A binder for this site on the Alphabaculovirus UPF0213 protein, from the VLF1-GP41 intergenic region, faces a mixed chemical problem. Leucine, isoleucine and valine side chains, which favor being covered, lie among lysines and polar groups that need either water or a bonding partner. These residues are spread over helices, strands and loops.

The target sequence is: MATTLYTNKVWCVYILRQDNGKLYTGITSNLNRRIKQHSNKQGAKCLRNATNLRLVYHSASAYDYNTAARMEYNLKRKCSKYFKLRLIKAKPLLLHKFLLANKL

The starting binder is a nanobody (VHH) of 121 residues: EVQLVESGGGLVQPGGSLRLSCAASGFTIGPYAMAWYRQAPGKGRELVAGITSDGSPEYADSVKGRFTISRDNAKNTLYLQMNSLRPEDTAVYYCAAISESLVLYGNLEHWGQGTLVTVSS

Folding the sequences together gives this model.
């Protein structure tokens, strides 16, 4: 991988599931590092007390920050849990195409 | 040591073809989704094509119909056939392995070092 600033602009969207079935949506430019932070309970505050977090989806690392952040917002604020479960089952590599096909 | 090594880049005239290869060592590509990315000078990296572990391909709109991604798990190798090449396809092309395993540990992505493709008269 190139170490220039050009290579640090790609983000992905991911979804975690808690034991109680609640879903958490996040974005990151370093999926390996971010998932490790969650496994050590050093991730988001709302997950601080969660047990047995599971990664249930991640997109390809294909987006600039603003695009990833917009998709994250839409998933958190404009999508039902049922829609998110459909997304998780579909496992789209290119998340933006899946969202566009569903008017998001 | 995990490695992805791209080859097959070079100089080609517009309308020409090239076939890129990505050889993996230190792991087997079978359980991974595989992808080709590219980065043109002064531009951000973009996903060109991906292929799931079971062989389902996806393409960026800019290359659909011209590029074909394929994998040969027995040879531990990913390919990109690039036809009808255009000057805007000029970029360094990178191979990536993307874990389909959904665990909270380990390396979920591996990247190659890139191979240069130049499309010019």
């Amino acid at each position: 991988m190139a170490t220039t600033l050009y290579t640090n602009k790609v983000w992905c969207v991911y979804i975690l599931r808690q034991d109680n079935g609640k879903l958490y949506t996040g974005i990151t430019s370093n999926l390996n590092r971010r998932i490790k932070q969650h496994s050590n309970k050093q991730g988001a505050k709302c997950l601080r007390n969660a047990t047995n977090l599971r990664l249930v989806y991640h997109s390809a690392s294909a987006y600039d920050y603003n695009t990833a952040a917009r998709m994250e917002y839409n998933l958190k604020r404009k999508c039902s849990k049922y829609f998110k479960l459909r997304l998780i089952k579909a496992k789209p590599l290119l998340l933006h195409k899946f969202l566009l096909a569903n008017k998001l | 040591e995990v490695q992805l090594v791209e080859s097959g880049g070079g100089l080609v005239q517009p309308g020409g073809s090239l076939r890129l290869s990505c050889a993996a060592s230190g792991f087997t590509i079978g359980p991974y989704a595989m992808a080709w990315y590219r980065q043109a000078p002064g531009k951000g990296r973009e996903l060109v094509a991906g292929i799931t572990s079971d062989g389902s391909p996806e393409y960026a709109d800019s290359v659909k119909g011209r590029f074909t991604i394929s994998r040969d798990n027995a040879k531990n190798t990913l390919y990109l056939q690039m036809n009808s090449l255009r000057p805007e396809d000029t970029a360094v092309y990178y191979c990536a392995a993307i874990s389909e395993s959904l665990v909270l540990y380990g390396n979920l992505e591996h990247w190659g070092q890139g191979t240069l493709v130049t499309v010019s008269s």

Every verdict on binding here is a prediction drawn from a modelled interface, so neither structures nor outcomes are measured. Residues are numbered sequentially along each chain, without an antibody numbering scheme. Each round makes one or more swaps in the best design so far, and CDR1, CDR2 and CDR3 are the binder's variable loops.

Binder D54, in CDR2, has no lasting contact with the target. Is the D54F variant predicted to be a stronger binder than the starting design, or a weaker one? Neither; it is predicted to bind equivalently. The phenylalanine finds no partner either, which probably explains why trading a charge for an aromatic ring matters so little.

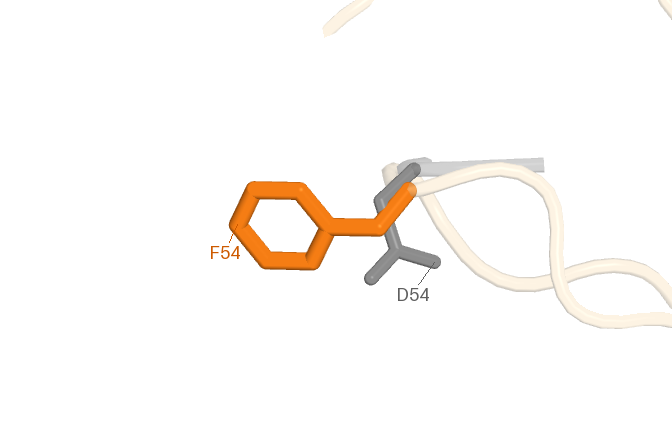
D54F is shown with the old side chain gray and the new one orange; target residues, blue in the close-ups, are too distant to appear here. Here and below, any dashes link polar atoms that lie close in one sampled model; the text follows the consensus of the predictions, so the two can differ.

In CDR3, I98 rests on target H58, L102 lies against target L55 and V56, and G106 grazes target N32. Binder L108 covers target L31, I35 and L55, and its backbone hydrogen-bonds to N32. Is it true that I98Q+L102Y+G106S+L108W would leave binding unaffected? No, predicted binding drops sharply. The variant has no reliable placement on the target. Aromatic rings may be too bulky for the leucine sites, but no single swap can be blamed.

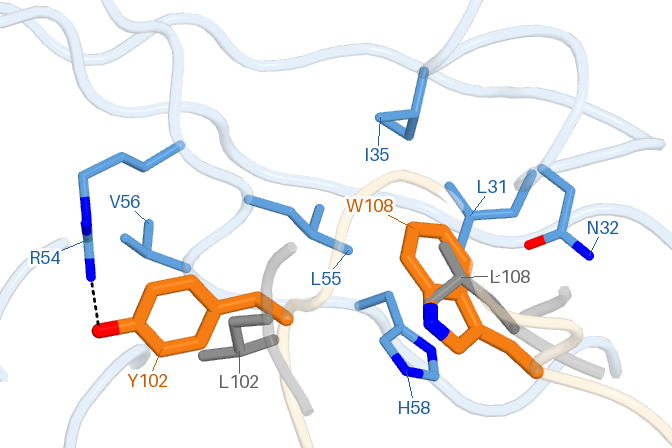
L108W and L102Y are shown with target L31, N32, I35, L55 and V56.

Binder L104, in CDR3, nestles against target I35, S39, L53 and L55. How does the L104Y variant compare in affinity with the best design so far? Its predicted affinity is a close match. The tyrosine keeps no steady contact, while framework Y37 gains one with target A62. The leucine's packing therefore seems dispensable, extensive as it looks.

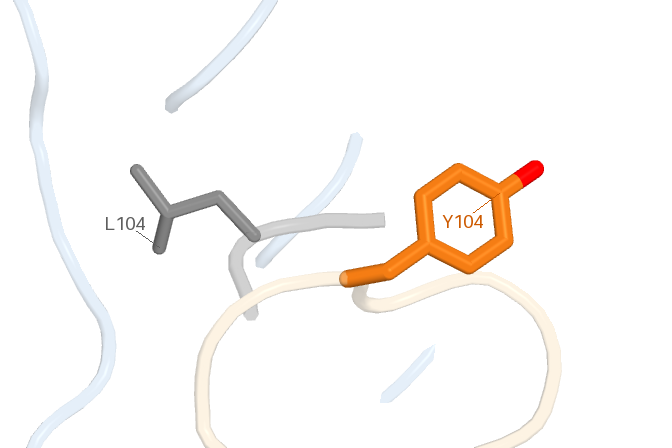
L104Y is shown with the old binder laid onto the new pose and no target residue near enough to draw.

Binder G106, in CDR3, only brushes target N32. Would ordering G106T give you a better binder? No, the prediction is an equivalent one. Threonine brushes N32 just as lightly, and binder L104 loses its contacts with target I35 and S39 at no apparent cost. The loop does not seem to need glycine's flexibility here.

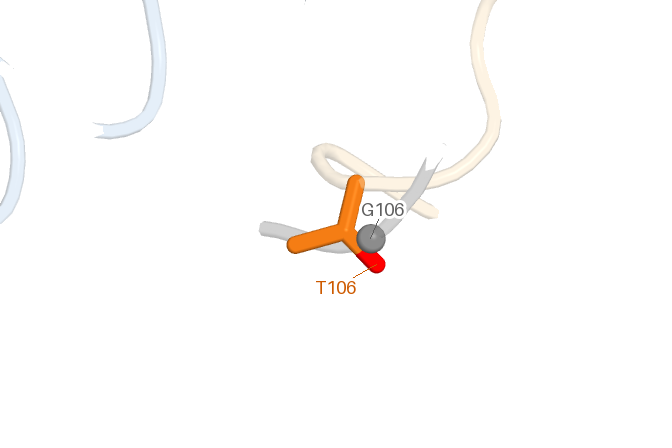
G106T is shown with no target residue close enough to draw.

Does G106H, which puts a ring at the same lightly touching position beside target N32, reduce affinity? No, predicted affinity seems steady. Histidine also just skims N32. Binder Y105 gains packing with target I35 and a hydrogen bond to the target L53 backbone, while binder L104 leaves target I35 and S39 and binder D61 loses its salt bridge to target K97. These shifts may offset one another.

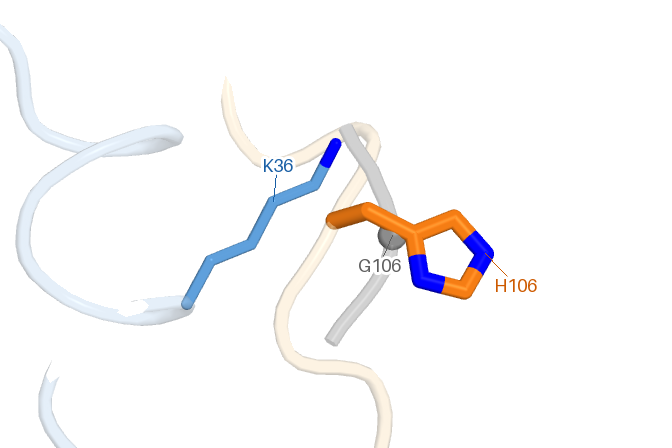
G106H is shown with target K36.

L104I changes the branching of the leucine that meets target I35, S39, L53 and L55. Which better describes this variant, stronger or weaker? Neither; its computed binding is about the same, and the starting design stays in place. Isoleucine keeps only a faint touch on I35, again suggesting that packing by this position contributes little.

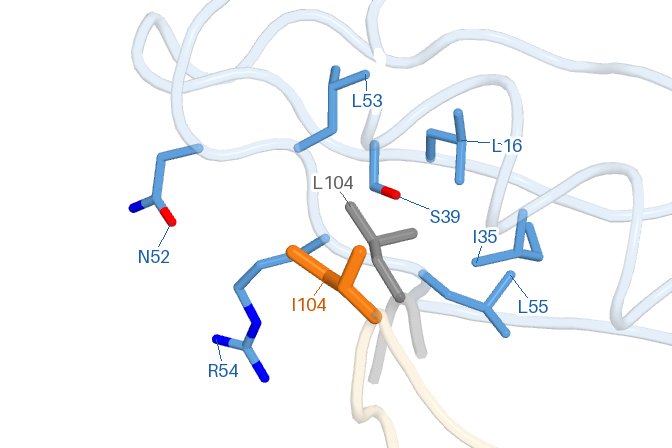
L104I is shown with target residues including I35, S39, L53 and L55.

Binder E58, in CDR2, hydrogen-bonds to the target L94 backbone, and the backbone of CDR3 residue S99 bonds to target H58. Binder L102 and L108 together cover target L31, I35, L55 and V56. Would E58D+S99L+L102V+L108D leave binding unaffected? No, modelled binding falls steeply. No dependable bound arrangement emerges. Placing an aspartate on a hydrophobic patch is a plausible cause, since burying a charge is costly, though the other swaps may contribute.

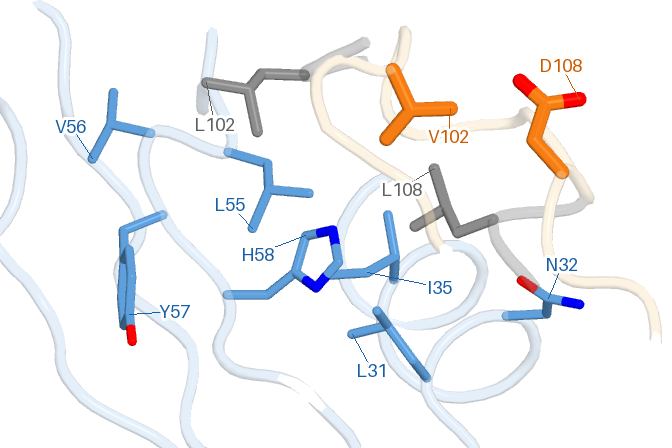
L108D and L102V are laid onto the earlier design's pose, beside target L31, N32, I35, L55 and V56.

Binder E100, in CDR3, holds no steady contact with the target. How does E100L compare with the best design so far? It outperforms it in predicted affinity and is carried forward. The leucine lightly touches target H58, K91 and L93. Binder E58 gives up its bond to the target L94 backbone and takes over the salt bridge to target K97 from binder D61. A nonpolar side chain probably suits the neighborhood of L93 better than a carboxylate.

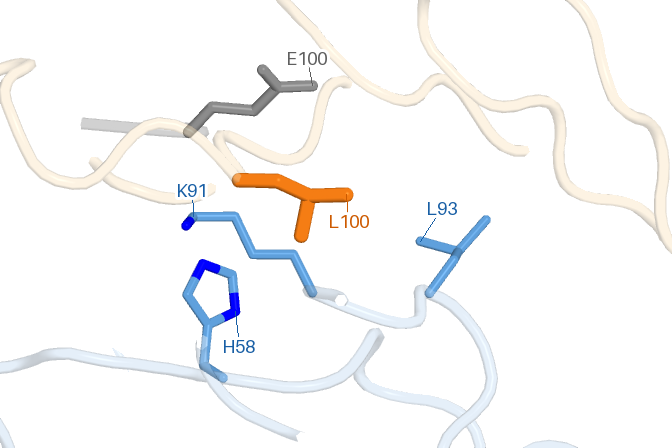
E100L is shown with target H58, K91 and L93.

Binder E58 now leans on target L94 and pairs with target K97. Would ordering E58D give you a better binder than you have now? No, an equivalent one is expected, and the swap is not kept. Aspartate preserves the salt bridge and lies against both L94 and K97, so either acid appears able to reach the lysine.

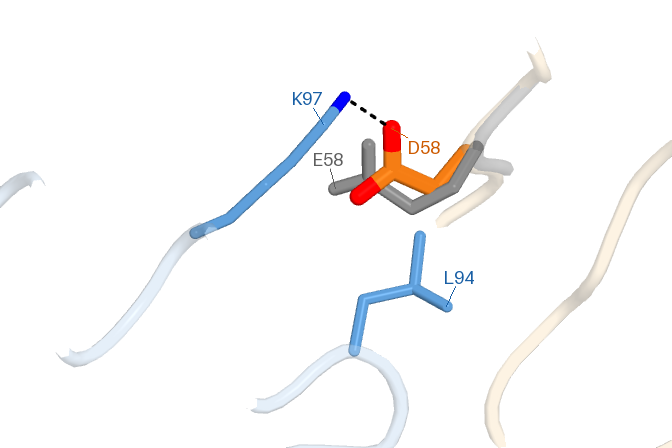
E58D is shown with target L94 and K97.

In CDR3, S99 bonds through its backbone to target H58, L100 grazes target H58, K91 and L93, and Y105 and G106 have no stable partners. Does S99N+L100E+Y105P+G106S reduce affinity? Yes, predicted affinity seems to decrease. N99 keeps the backbone bond, E100 skims only K91, and P105 and S106 remain unengaged. Binder E58 also loses its salt bridge to target K97. Undoing the helpful leucine at 100 likely accounts for part of the loss.

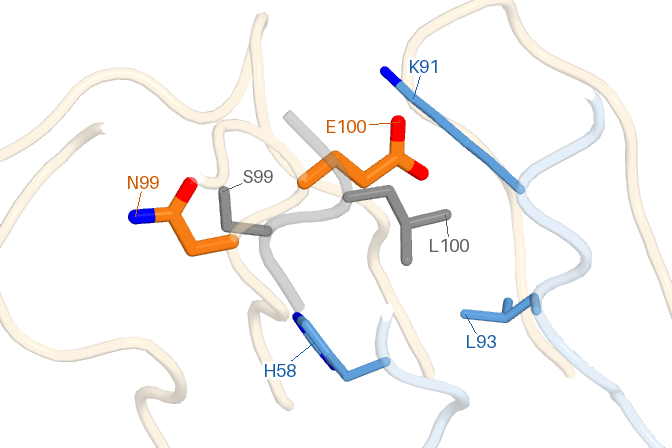
S99N and L100E are shown with target H58, K91 and L93.

Binder E58 meets target L94 and K97, and S99 has its backbone bond to target H58. In the current design, binder L104 has no steady contact and N107 just reaches target N32. Is E58D+S99D+L104S+N107P a stronger binder or a weaker one? A much stronger one by prediction, and all four swaps are carried forward.

The contacts change too little to explain the gain. D58 keeps the salt bridge, D99 keeps the backbone bond, S104 is unengaged and P107 grazes N32. Binder L100 settles onto target L93, while binder I98 leaves target A60. Extra negative charge may suit this lysine-rich target, and proline may stiffen the loop, but this round isolates neither effect.

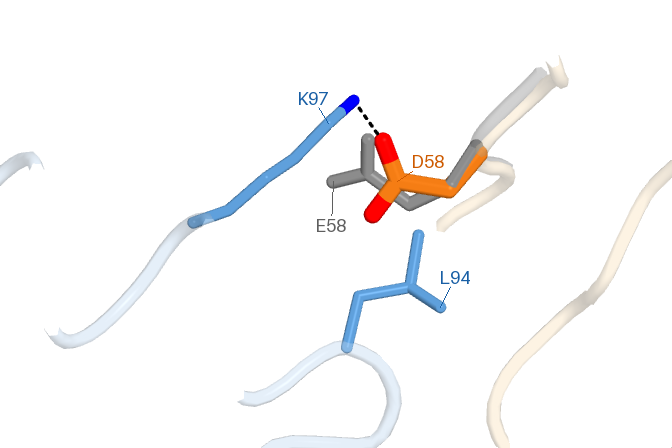
E58D is shown beside target L94 and K97.

Binder P107, in CDR3, makes only glancing contact with target N32. Is it true that P107D would leave binding unaffected? Yes, predicted binding is essentially unchanged, and proline stays. Aspartate sits more closely against N32, and binder E109 gains contact with target L31, without a net benefit. Proline's rigidity thus does not appear essential.

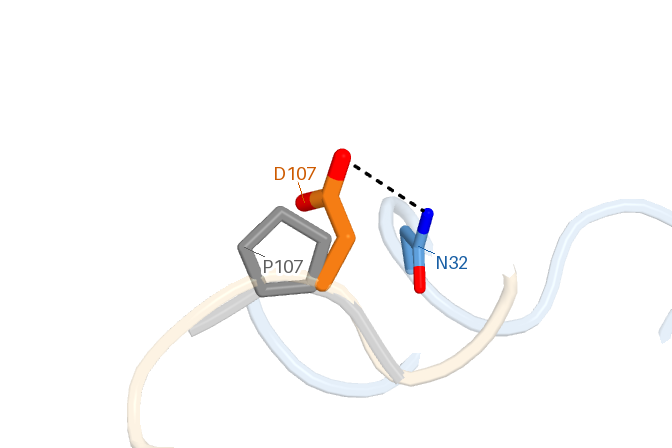
P107D is shown with target N32.

Binder S101, in CDR3, scarcely reaches target K91. How does S101Y compare in affinity with the best design so far? It comes out ahead in the prediction and is kept. The tyrosine lies against K91, plausibly covering the hydrocarbon part of the lysine as serine cannot. Binder L100 also trades contact with target H58 for target P92, and binder E109 meets target L31.

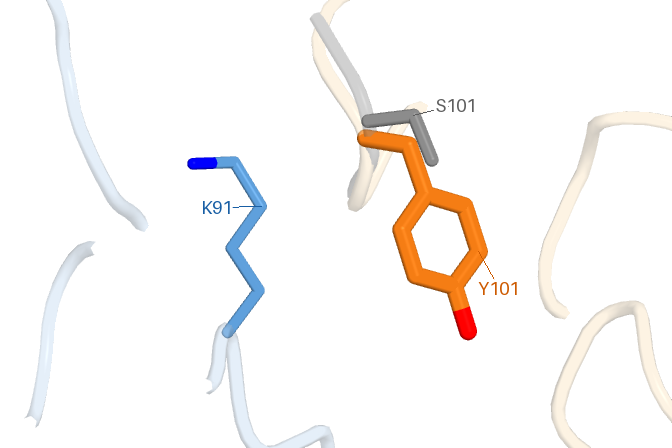
S101Y is shown with target K91.

Binder I51, in CDR2, brushes target L93, and the D99 backbone bonds to target H58. Binder L102 rests on target L55 and V56, while L108 covers target L31, I35 and L55 and bonds to N32. Does I51L+D99N+L102E+L108I reduce affinity? Yes, computed affinity falls greatly. The binder shifts position, and although L51 and N99 keep the earlier contacts, E102 and I108 both lose hold of the target. Binder Y105 gains target S39, but binder L100 leaves target P92 and E109 leaves target L31. Lost hydrophobic packing is a likely cause, though the swaps cannot be separated.

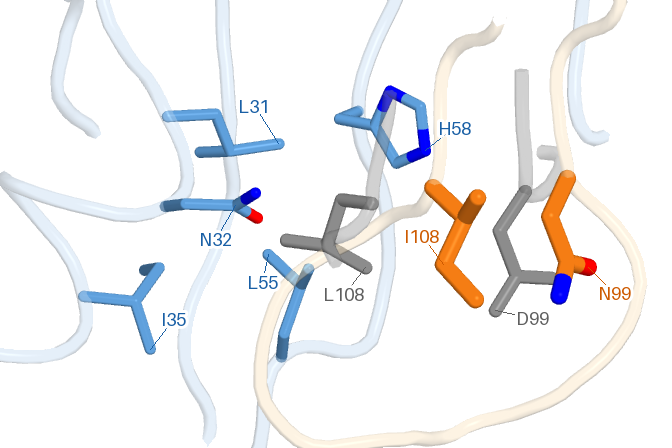
L108I and D99N are shown with target L31, N32, I35, L55 and H58.

Binder A33, in CDR1, lightly touches target L93. Would ordering A33L give you a better binder? No, a far worse one is predicted. The variant cannot be placed on the target with any confidence. Although leucine matches the chemistry of L93, there may be room here for only a small side chain.

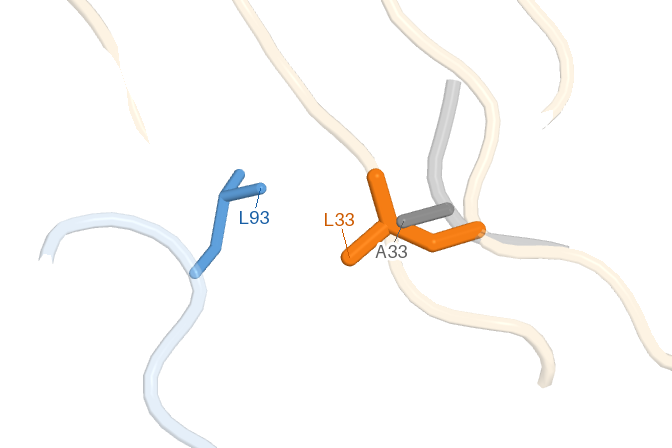
A33L is shown with target L93.

Binder D99 hydrogen-bonds to target H58 through its backbone. Which better describes D99K, a stronger binder or a weaker one? A much weaker one, according to the prediction. The backbone bond survives, and binder A33 and I98 gain packing with target L93. However, binder R45, L100 and E109 lose their packing with target V10, P92 and L31, respectively. The side chain evidently matters, perhaps because a positive charge is repelled by this basic target, or because lysine's length disturbs the fit.

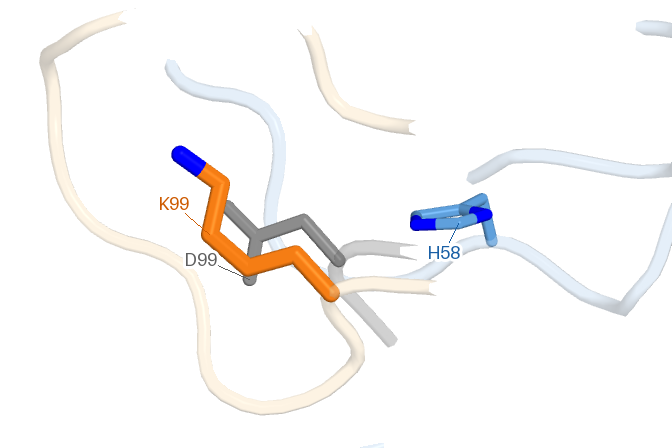
D99K is shown with target H58.

Binder D58 lies against target L94 and pairs with target K97, while D99 bonds to target H58. Binder L100 covers target P92 and L93, and L102 covers target L55 and V56. Would D58E+D99S+L100E+L102Y leave binding unaffected? No, predicted binding drops a long way.

The binder moves, and E58 now bonds to the backbone of target L93 and L94. S99 only skims target H58, E100 grazes target V56, Y57 and K91, and Y102 lies on target R54. New bonds from binder Y59 and D61 to target K97 do not make up the difference. Losing both leucines along with the acid at 99 probably outweighs them.

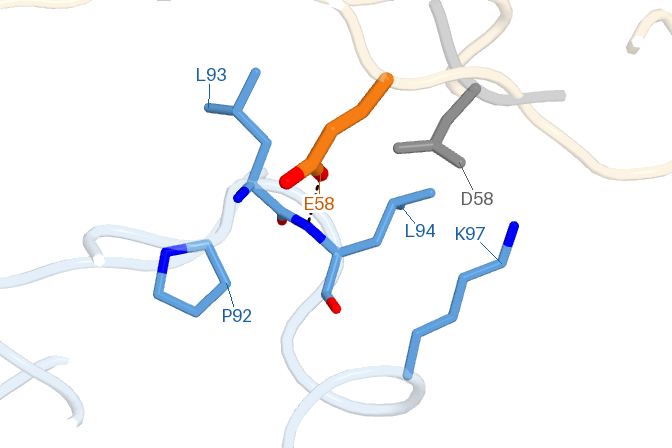
D58E is shown with target P92, L93, L94 and K97.

The best design overall carries E58D+S99D+E100L+S101Y+L104S+N107P. It has a confidently modelled interface and is predicted to bind far better than the starting nanobody.

Its sequence is: EVQLVESGGGLVQPGGSLRLSCAASGFTIGPYAMAWYRQAPGKGRELVAGITSDGSPDYADSVKGRFTISRDNAKNTLYLQMNSLRPEDTAVYYCAAIDLYLVSYGPLEHWGQGTLVTVSS

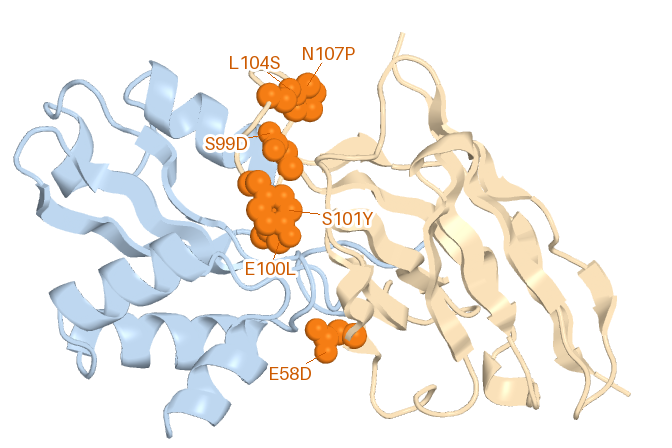
The whole final complex is shown with the target pale blue, the binder pale orange and the side chains that differ from the start as orange spheres.

The predictions favor a binder whose CDR3 covers the target's hydrophobic patches. They favor leucine at 102 against target L55 and V56, and leucine at 108 against target L31, I35 and L55, although these two are only ever replaced alongside other swaps. Single swaps support leucine at 100, beside target P92 and L93, and tyrosine at 101, against target K91.

Around this packing, the favored design has an acid at binder position 58 to pair with target K97, and aspartate at 99, whose backbone bonds to target H58. Binder E109 bonds to target N32 and S61. Framework Y37, R45, E46 and L47 extend the modelled interface to target N8, K9, V10, S61 and A62, though neither they nor E109 are tested by a swap.

Binder positions 54, 104, 106 and 107 tolerate the single swaps tried, with no clear predicted gain. The predictions argue against leucine's bulk at 33, lysine at 99, a return to glutamate at 100, and combinations that replace the leucines at 102 and 108.